Changing a nanobody against a protein-tyrosine-phosphatase, step by step

The target is a protein-tyrosine-phosphatase from Micrococcales, and the binder is a nanobody; both are numbered sequentially along the chains shown.

Target sequence: MHTFSILTVCSGNICRSPLAEQLLRVGLASWPQIQLASAGTIGLTGQGMPAQAADLSRHFGGDPSAHVAQELTEQHVQSANLVFAMSREHRRAIVELVPRAIRYTFTIREFARLVADLTDDDLDEAAALPIDDLVGRLSTLIGLAASQRGAVAPLVSADDDDVVDPYRRSDEVYVESAQQLVPAINAVTALFHRAATVQPK

Starting nanobody, the first incumbent: QVQLQESGGGLVQAGGSLRLSCAASAALSDFDSVGWYRQAPGKERAAAAAAFSNGGTIAADSVKGRFTISRDNAKNTVYLQMNSLKPEDTAVYYCAALPVSNPNYKYWGQGTQVTVSS

Folding the sequences together gives this model.
């Protein structure tokens, strides 16, 4: 079966990356060909999500109940079509583990920033593929996002591509983490929906 | 450039209520998220509550059950209803909005002072 696999990555795989995985699963539920997974660069193997992170997932329609943290492996990265790091440090760790992954690894906020102003005219490559070639259409988005790195205005702050780590921090940090992550999730899912449905001009 | 204008701050007795308003110069549909941050004296600005375009809202545990964020799309206005106010809620309250077109950027209001007396 031809699938498009997405991997989300943070440190512990208990807060940010499982939340991202679960919310992407909700937003992309229309397409069973899209496979979601998450892992941690220093994964807290076997642990579930802390209550605050699980509550955020439920609040936005996710299901945290089955999550079991795992440590990131080379095989996880090699098997993914697209990798979303929760921070620039995680992106660096992924690329150090699998150097060729630089071509398909972004921070999720970086990706959202790079694609924010894309129009249907920018989706010509996806539109040239049959509507039922979902994996092919979504695969065009990786190169499209990468091409935007030279075209999109620079960050005001380098940290703007990071989702703050809320683990063992105040509830205000959990609110900030969600305010950073949820819009990025929405940008990804909106772009994927557009790529899946866009018609040739 | 989007303008955000807060109002509704002031002095209130502990246990009292206030309703903050944030009027946006653009449609609220232009934003993925709107929220309220606060900065108490000597502290960093911290997120108190946020609302998202899908209808979800979140609040910090320190204000959960007491503060409610809401919005009126017809008036391009975001509200923060603050009940059961405590002296530790004393802060400058800032409205923030994250545009769909640049989700990493935040527009900020100028802030409104809330002072809760014992």

Every structure and every outcome here is computed, not measured, so real binding may turn out differently in an experiment.

1. What happens when three binder residues change together, F52->D and G56->Y in CDR2 and P103->M in CDR3? The triple variant is predicted to bind far worse than the incumbent, which stays. In the incumbent, F52 lies against the target's F60, A178, Q179, V182 and P183, G56 only grazes H59 and F60, and P103 rests on A112. With the changes, the model finds no placement it trusts, so there are no new contacts to read. A charged aspartate probably suits F52's largely nonpolar surroundings poorly, but the step cannot say which change does the harm.

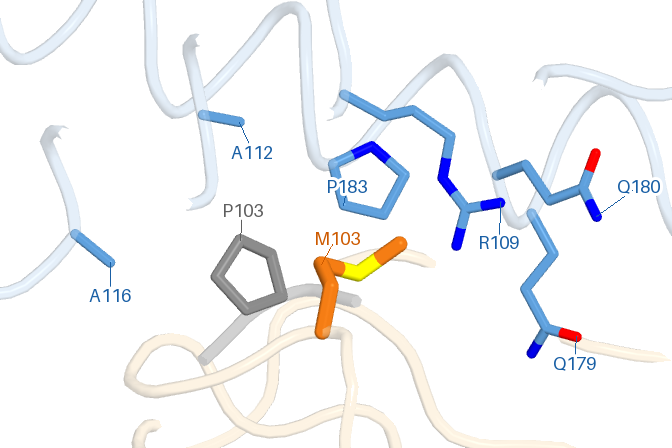
P103->M laid onto the earlier design's pose, with the old side chain in gray, the new one in orange and the target's R109, A112, A116, Q179, Q180 and P183 in blue. In every panel, a dashed line is a polar contact in that particular model; the text follows the consensus of the predictions, so the two can differ.

2. What does the single change G35->R do in CDR1? It is expected to reduce affinity greatly, and the incumbent is kept. G35 has no side chain and makes only slight contact with the target's Q179. Once arginine takes its place, the model no longer settles on a dependable pose. A likely reason is size: a long, charged side chain needs room where glycine needs almost none.

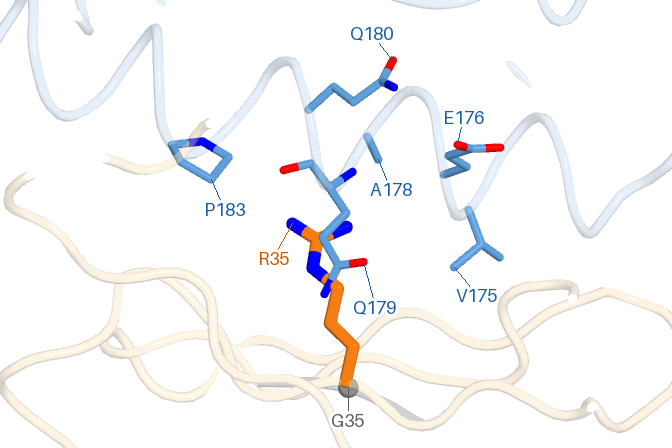
G35->R laid onto the earlier design's pose, with the target's V175, E176, A178, Q179, Q180 and P183.

3. How does the design respond to N104->Y in CDR3? By the model, it is much less likely to bind, so N104 remains in the incumbent. The asparagine side chain hydrogen-bonds to the backbone of the target's R109 and D160 and to D161, and it also lies against R109. The tyrosine variant has no reliably predicted pose. Tyrosine is bulkier and lacks asparagine's amide group, which may be why it cannot stand in for it.

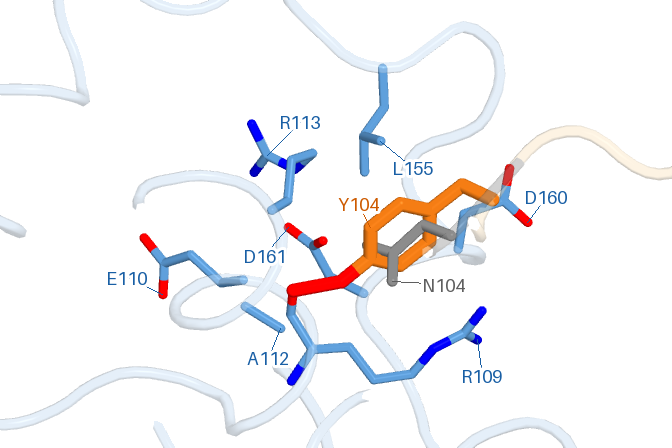
N104->Y beside the target's R109, E110, A112, R113, L155, D160 and D161.

4. Can V34->L in CDR1, A59->I in CDR2 and N102->W in CDR3 be made together? The combination ranks far worse than the incumbent, and none of the three is carried forward. The original residues sit at the fringe of the interface: V34 just reaches the target's Q179, A59 touches V175 lightly and N102 does the same with A116. After the changes, the predicted complex is too uncertain to show what replaces those contacts. All three new side chains are larger, so crowding is a possible cause, though the blame cannot be divided.

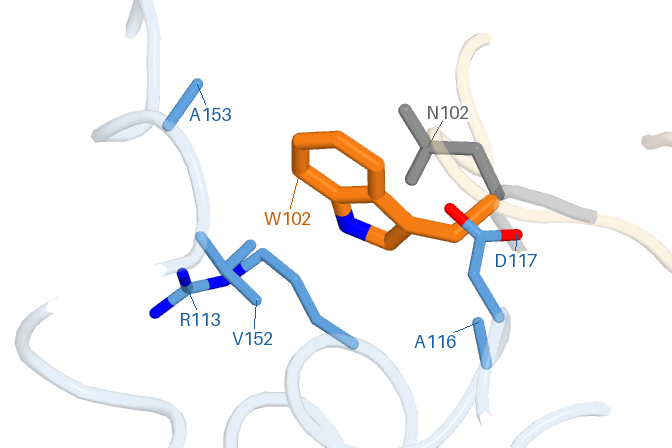
N102->W beside the target's R113, A116, D117, V152 and A153.

5. What if the CDR2 phenylalanine becomes a larger aromatic, F52->W? The variant is expected to be a much weaker binder, and the incumbent keeps F52. That phenylalanine covers the target's F60, A178, Q179, V182 and P183. For tryptophan the model offers no pose worth trusting. Both residues are aromatic and largely nonpolar, so the extra bulk of tryptophan is the likelier problem.

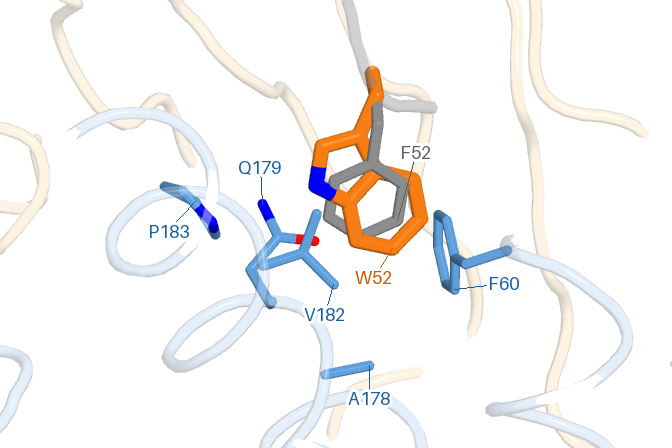
F52->W beside the target's F60, A178, Q179, V182 and P183.

6. What if F52->W is joined by two more CDR2 changes, T57->W and I58->L? This version is predicted to bind worse than the incumbent, which stands, but here the pose is clear enough to read. W52 still lies against the target's F60, A178, Q179 and V182 but no longer meets P183. The backbone hydrogen bond from position 57 to H59 survives the change to tryptophan. At position 58, isoleucine touches L56, H59, F60 and V175, whereas leucine keeps only L56 and H59. The lost nonpolar contacts fit the lower ranking, without showing which change matters most.

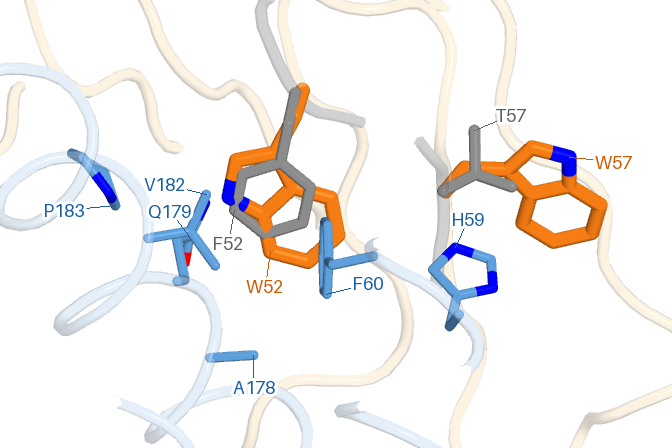
F52->W and T57->W beside the target's H59, F60, A178, Q179, V182 and P183.

7. Does CDR3 accept P103->L? The model expects a large loss of affinity, and the incumbent retains its proline. P103 sits against the target's A112, a small nonpolar residue on a helix. With leucine, no convincing pose emerges. Since leucine is nonpolar too, greasiness alone does not seem to be enough; proline's rigidity may help to hold the loop.

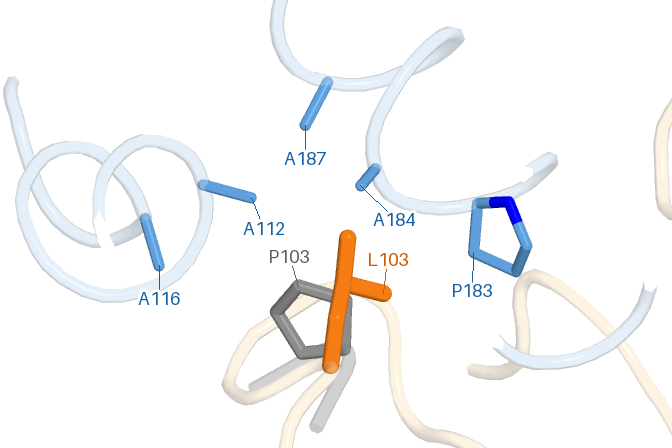
P103->L beside the target's A112, A116, P183, A184 and A187.

8. What does F52->Y do, keeping the aromatic ring in CDR2 but adding a hydroxyl? It ranks far below the incumbent, so F52 stays. The phenylalanine's neighbors are the target's F60, A178, Q179, V182 and P183, most of them nonpolar. The tyrosine version gives no firm pose, so its own contacts remain unknown. The added polar group is a plausible burden in such a setting.

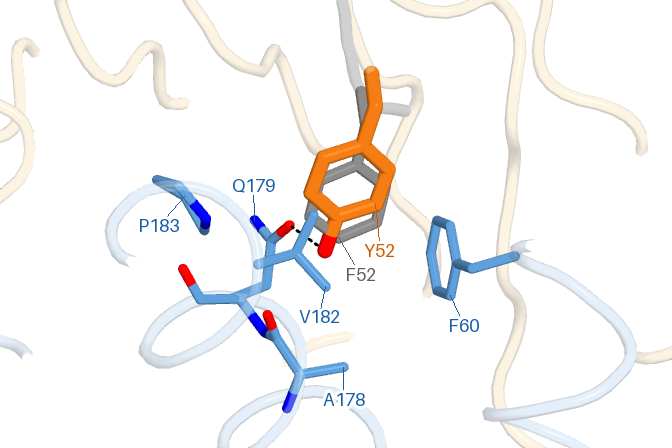
F52->Y beside the target's F60, A178, Q179, V182 and P183.

9. And what follows from A50->D, also in CDR2? By the model, the variant is far less likely to bind, and the incumbent is unchanged. A50 is a small residue resting on the target's Q179. When aspartate replaces it, the predicted arrangement becomes unreliable. The new side chain is both larger and negatively charged, and either property could be unwelcome in a place filled by a methyl group.

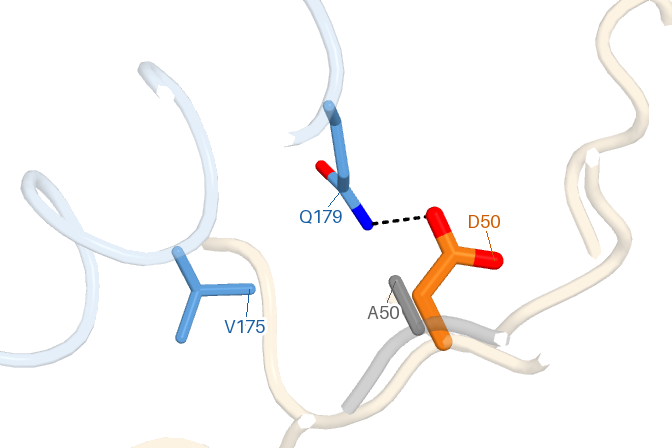
A50->D beside the target's V175 and Q179.

10. How does P103->M fare by itself, without the two CDR2 changes of the first step? It is expected to be a much weaker binder, and P103 remains in the incumbent. The proline's contact is with the target's A112, and the methionine variant yields no trustworthy pose. Methionine is nonpolar but flexible, so, as with leucine, the loss of proline's rigidity is a reasonable suspect. The change is harmful in the model even alone, though this does not clear its former partners.

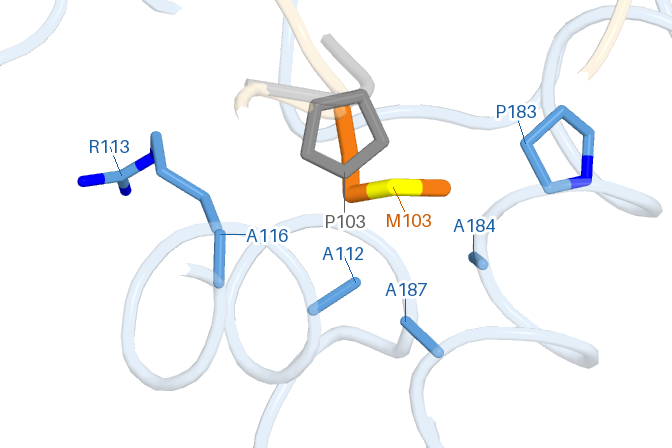
P103->M beside the target's A112, R113, A116, P183, A184 and A187.

11. What does one more methylene do in CDR1, through D32->E? The variant is predicted to bind better, and it becomes the incumbent, with E32 carried forward. D32 rests against the target's P183. E32 keeps that contact, also touches N186 and forms a hydrogen bond with it. The negative charge is the same in both, so the longer reach of glutamate probably accounts for the additional contact.

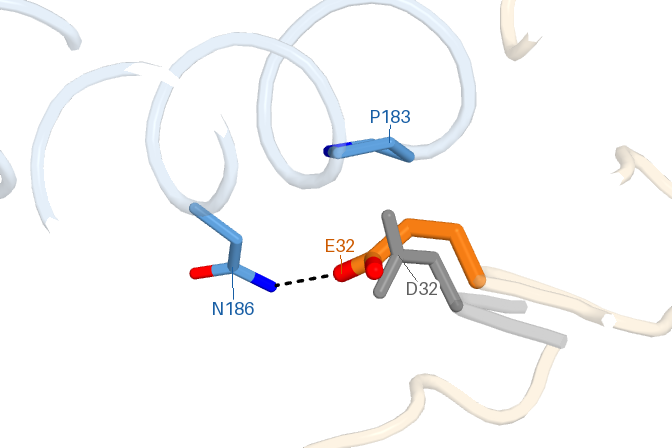
D32->E beside the target's P183 and N186.

12. With E32 in place, what does Y105->H do in CDR3? It ranks worse than the new incumbent, which keeps Y105. Neither the tyrosine nor the histidine has a lasting contact with the target. The contacts therefore do not explain the result, and any cause would have to lie elsewhere.

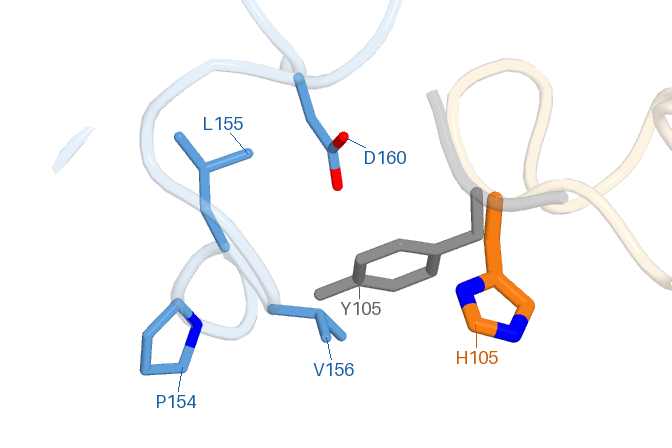
Y105->H beside the target's P154, L155, V156 and D160.

13. Can proline serve at another CDR3 position, through N104->P? The change is expected to reduce affinity, and the incumbent stays. N104 hydrogen-bonds through its side chain to the backbone of the target's R109 and D160 and to D161, and it lies against R109 and D160. P104 has only R113 to rest on. Nearby, the binder's N102 gains hydrogen bonds to the backbone of R113 and to D117, while L98 loses its contact with Q179. Proline has no amide side chain to replace the lost bonds, and the new ones from N102 apparently do not make up for them.

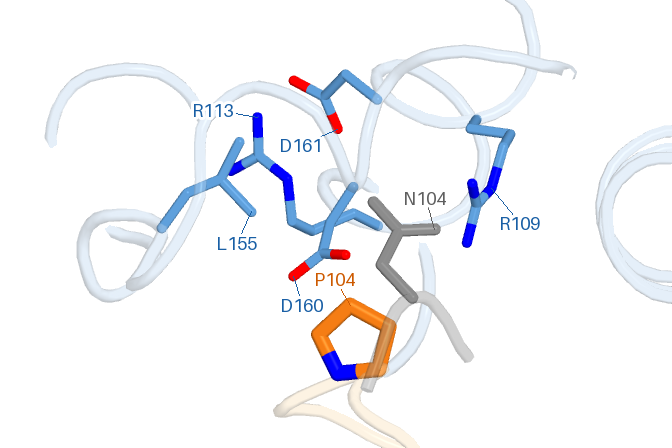
N104->P beside the target's R109, R113, L155, D160 and D161.

14. What does G56->V add in CDR2? The variant is expected to be a stronger binder, and it takes over as the incumbent, now carrying E32 and V56. G56 has no steady contact with the target, while V56 lies against H59 and F60. A modest nonpolar side chain seems to fill space that glycine leaves open.

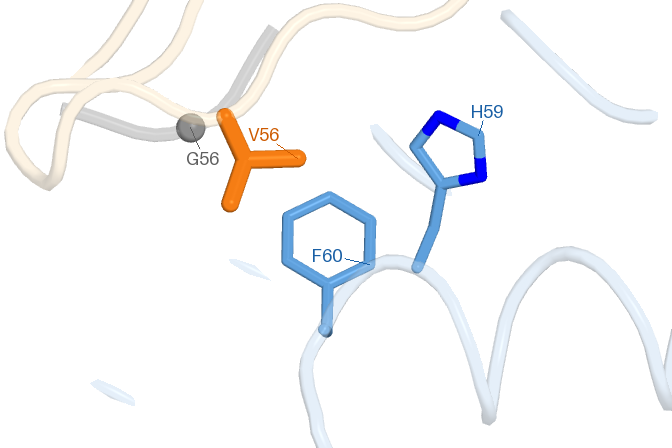
G56->V beside the target's H59 and F60.

15. What if E32->D restores the original CDR1 residue while I58->L changes CDR2 and N102->R changes CDR3? Together they rank better than the incumbent, and all three are carried forward. D32 keeps its contact with the target's P183 and its hydrogen bond to N186, but no longer lies against N186. L58 holds L56, H59 and F60 and gives up V175. R102, like N102 before it, has no steady contact. Elsewhere, P103 gains A116 and A47 loses E176. These small exchanges do not clearly explain the improvement, and no single change can claim it.

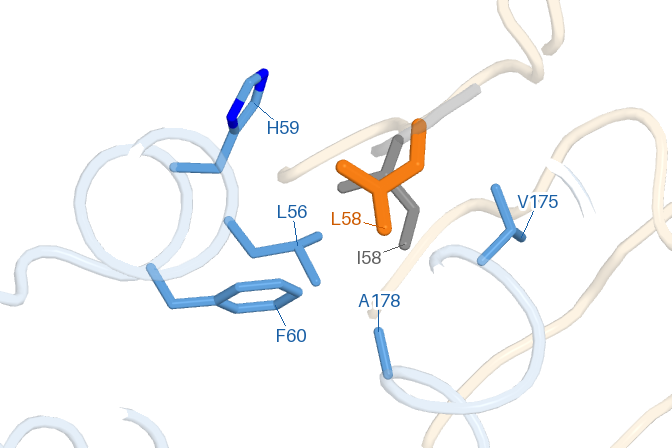
I58->L beside the target's L56, H59, F60, V175 and A178.

16. How does the new incumbent take D32->T and S33->Y in CDR1 together with F52->S in CDR2? The model predicts much worse binding, and none of the three is kept. In the incumbent, D32 touches the target's P183 and hydrogen-bonds to N186, S33 hydrogen-bonds to Q179, and F52 covers F60, A178, Q179 and V182. The variant has no pose clear enough to compare. Serine is too small and polar to replace phenylalanine's nonpolar surface, which probably contributes, but the three effects cannot be separated.

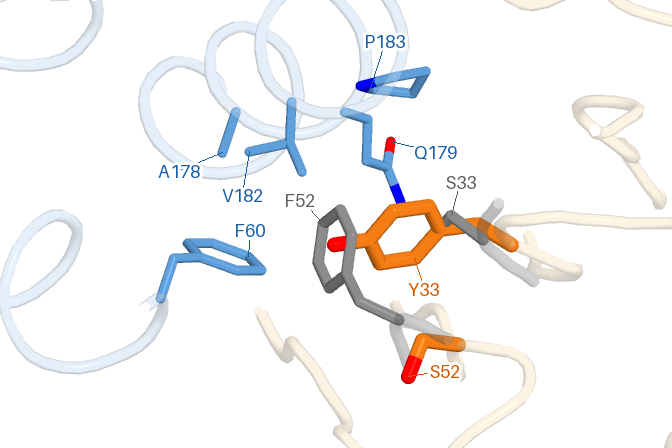
F52->S and S33->Y beside the target's F60, A178, Q179, V182 and P183.

17. What does L58->T do in CDR2? It is far less likely to bind, by the model, and L58 stays. Leucine lies against the target's L56, H59 and F60; threonine keeps only F60. The binder's A47 picks up E176, which evidently does not compensate. Threonine is shorter and more polar than leucine, a sensible reason for the lost contact.

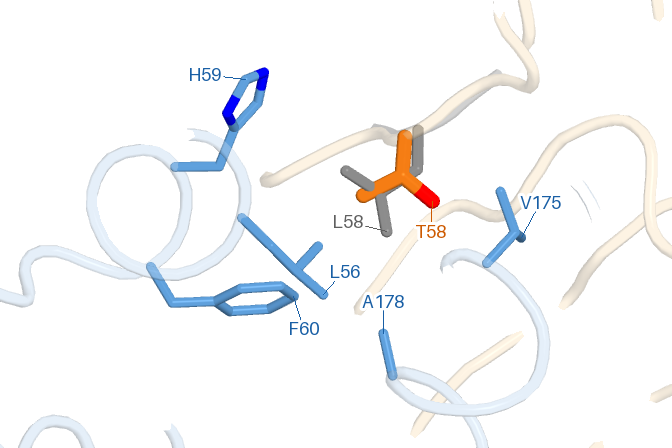
L58->T beside the target's L56, H59, F60, V175 and A178.

The best design overall is therefore the incumbent from step 15. It differs from the start by G56->V, I58->L and N102->R, and it is predicted to bind far better.

Final nanobody: QVQLQESGGGLVQAGGSLRLSCAASAALSDFDSVGWYRQAPGKERAAAAAAFSNGVTLAADSVKGRFTISRDNAKNTVYLQMNSLKPEDTAVYYCAALPVSRPNYKYWGQGTQVTVSS

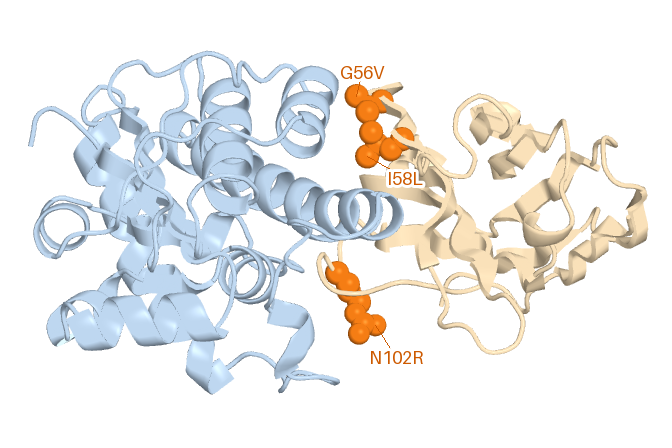
The whole final complex, with the target in pale blue, the binder in pale orange and the side chains that differ from the start as orange spheres.

So what does this target want from a binder? The predictions favor a nonpolar CDR2 surface against the helices that carry L56, H59, F60, A178, Q179 and V182. Phenylalanine is the side chain to keep at position 52: tryptophan and tyrosine each fare much worse alone, and aspartate and serine appear only in failed combinations. Valine suits position 56. Position 58 wants a nonpolar side chain and not threonine, though leucine's advantage over isoleucine is never tested alone. Positions 35 and 50 are best left small, since arginine and aspartate there do badly.

In CDR3, N104 should keep its amide for hydrogen bonds around R109, D160 and D161, and P103 should stay proline, as leucine and methionine both fail. Y105 is also worth keeping, for reasons the contacts do not reveal. Arginine at 102 belongs to the best design, but its own value is unproven.

In CDR1, an acidic residue at 32 can reach N186. Glutamate helps when tested alone, while aspartate returns as part of a better combination, so the choice between them remains open. S33 offers a hydrogen bond to Q179 and is a sensible residue to retain. Above all, the predictions advise against adding bulk or charge where a small or nonpolar residue already fits.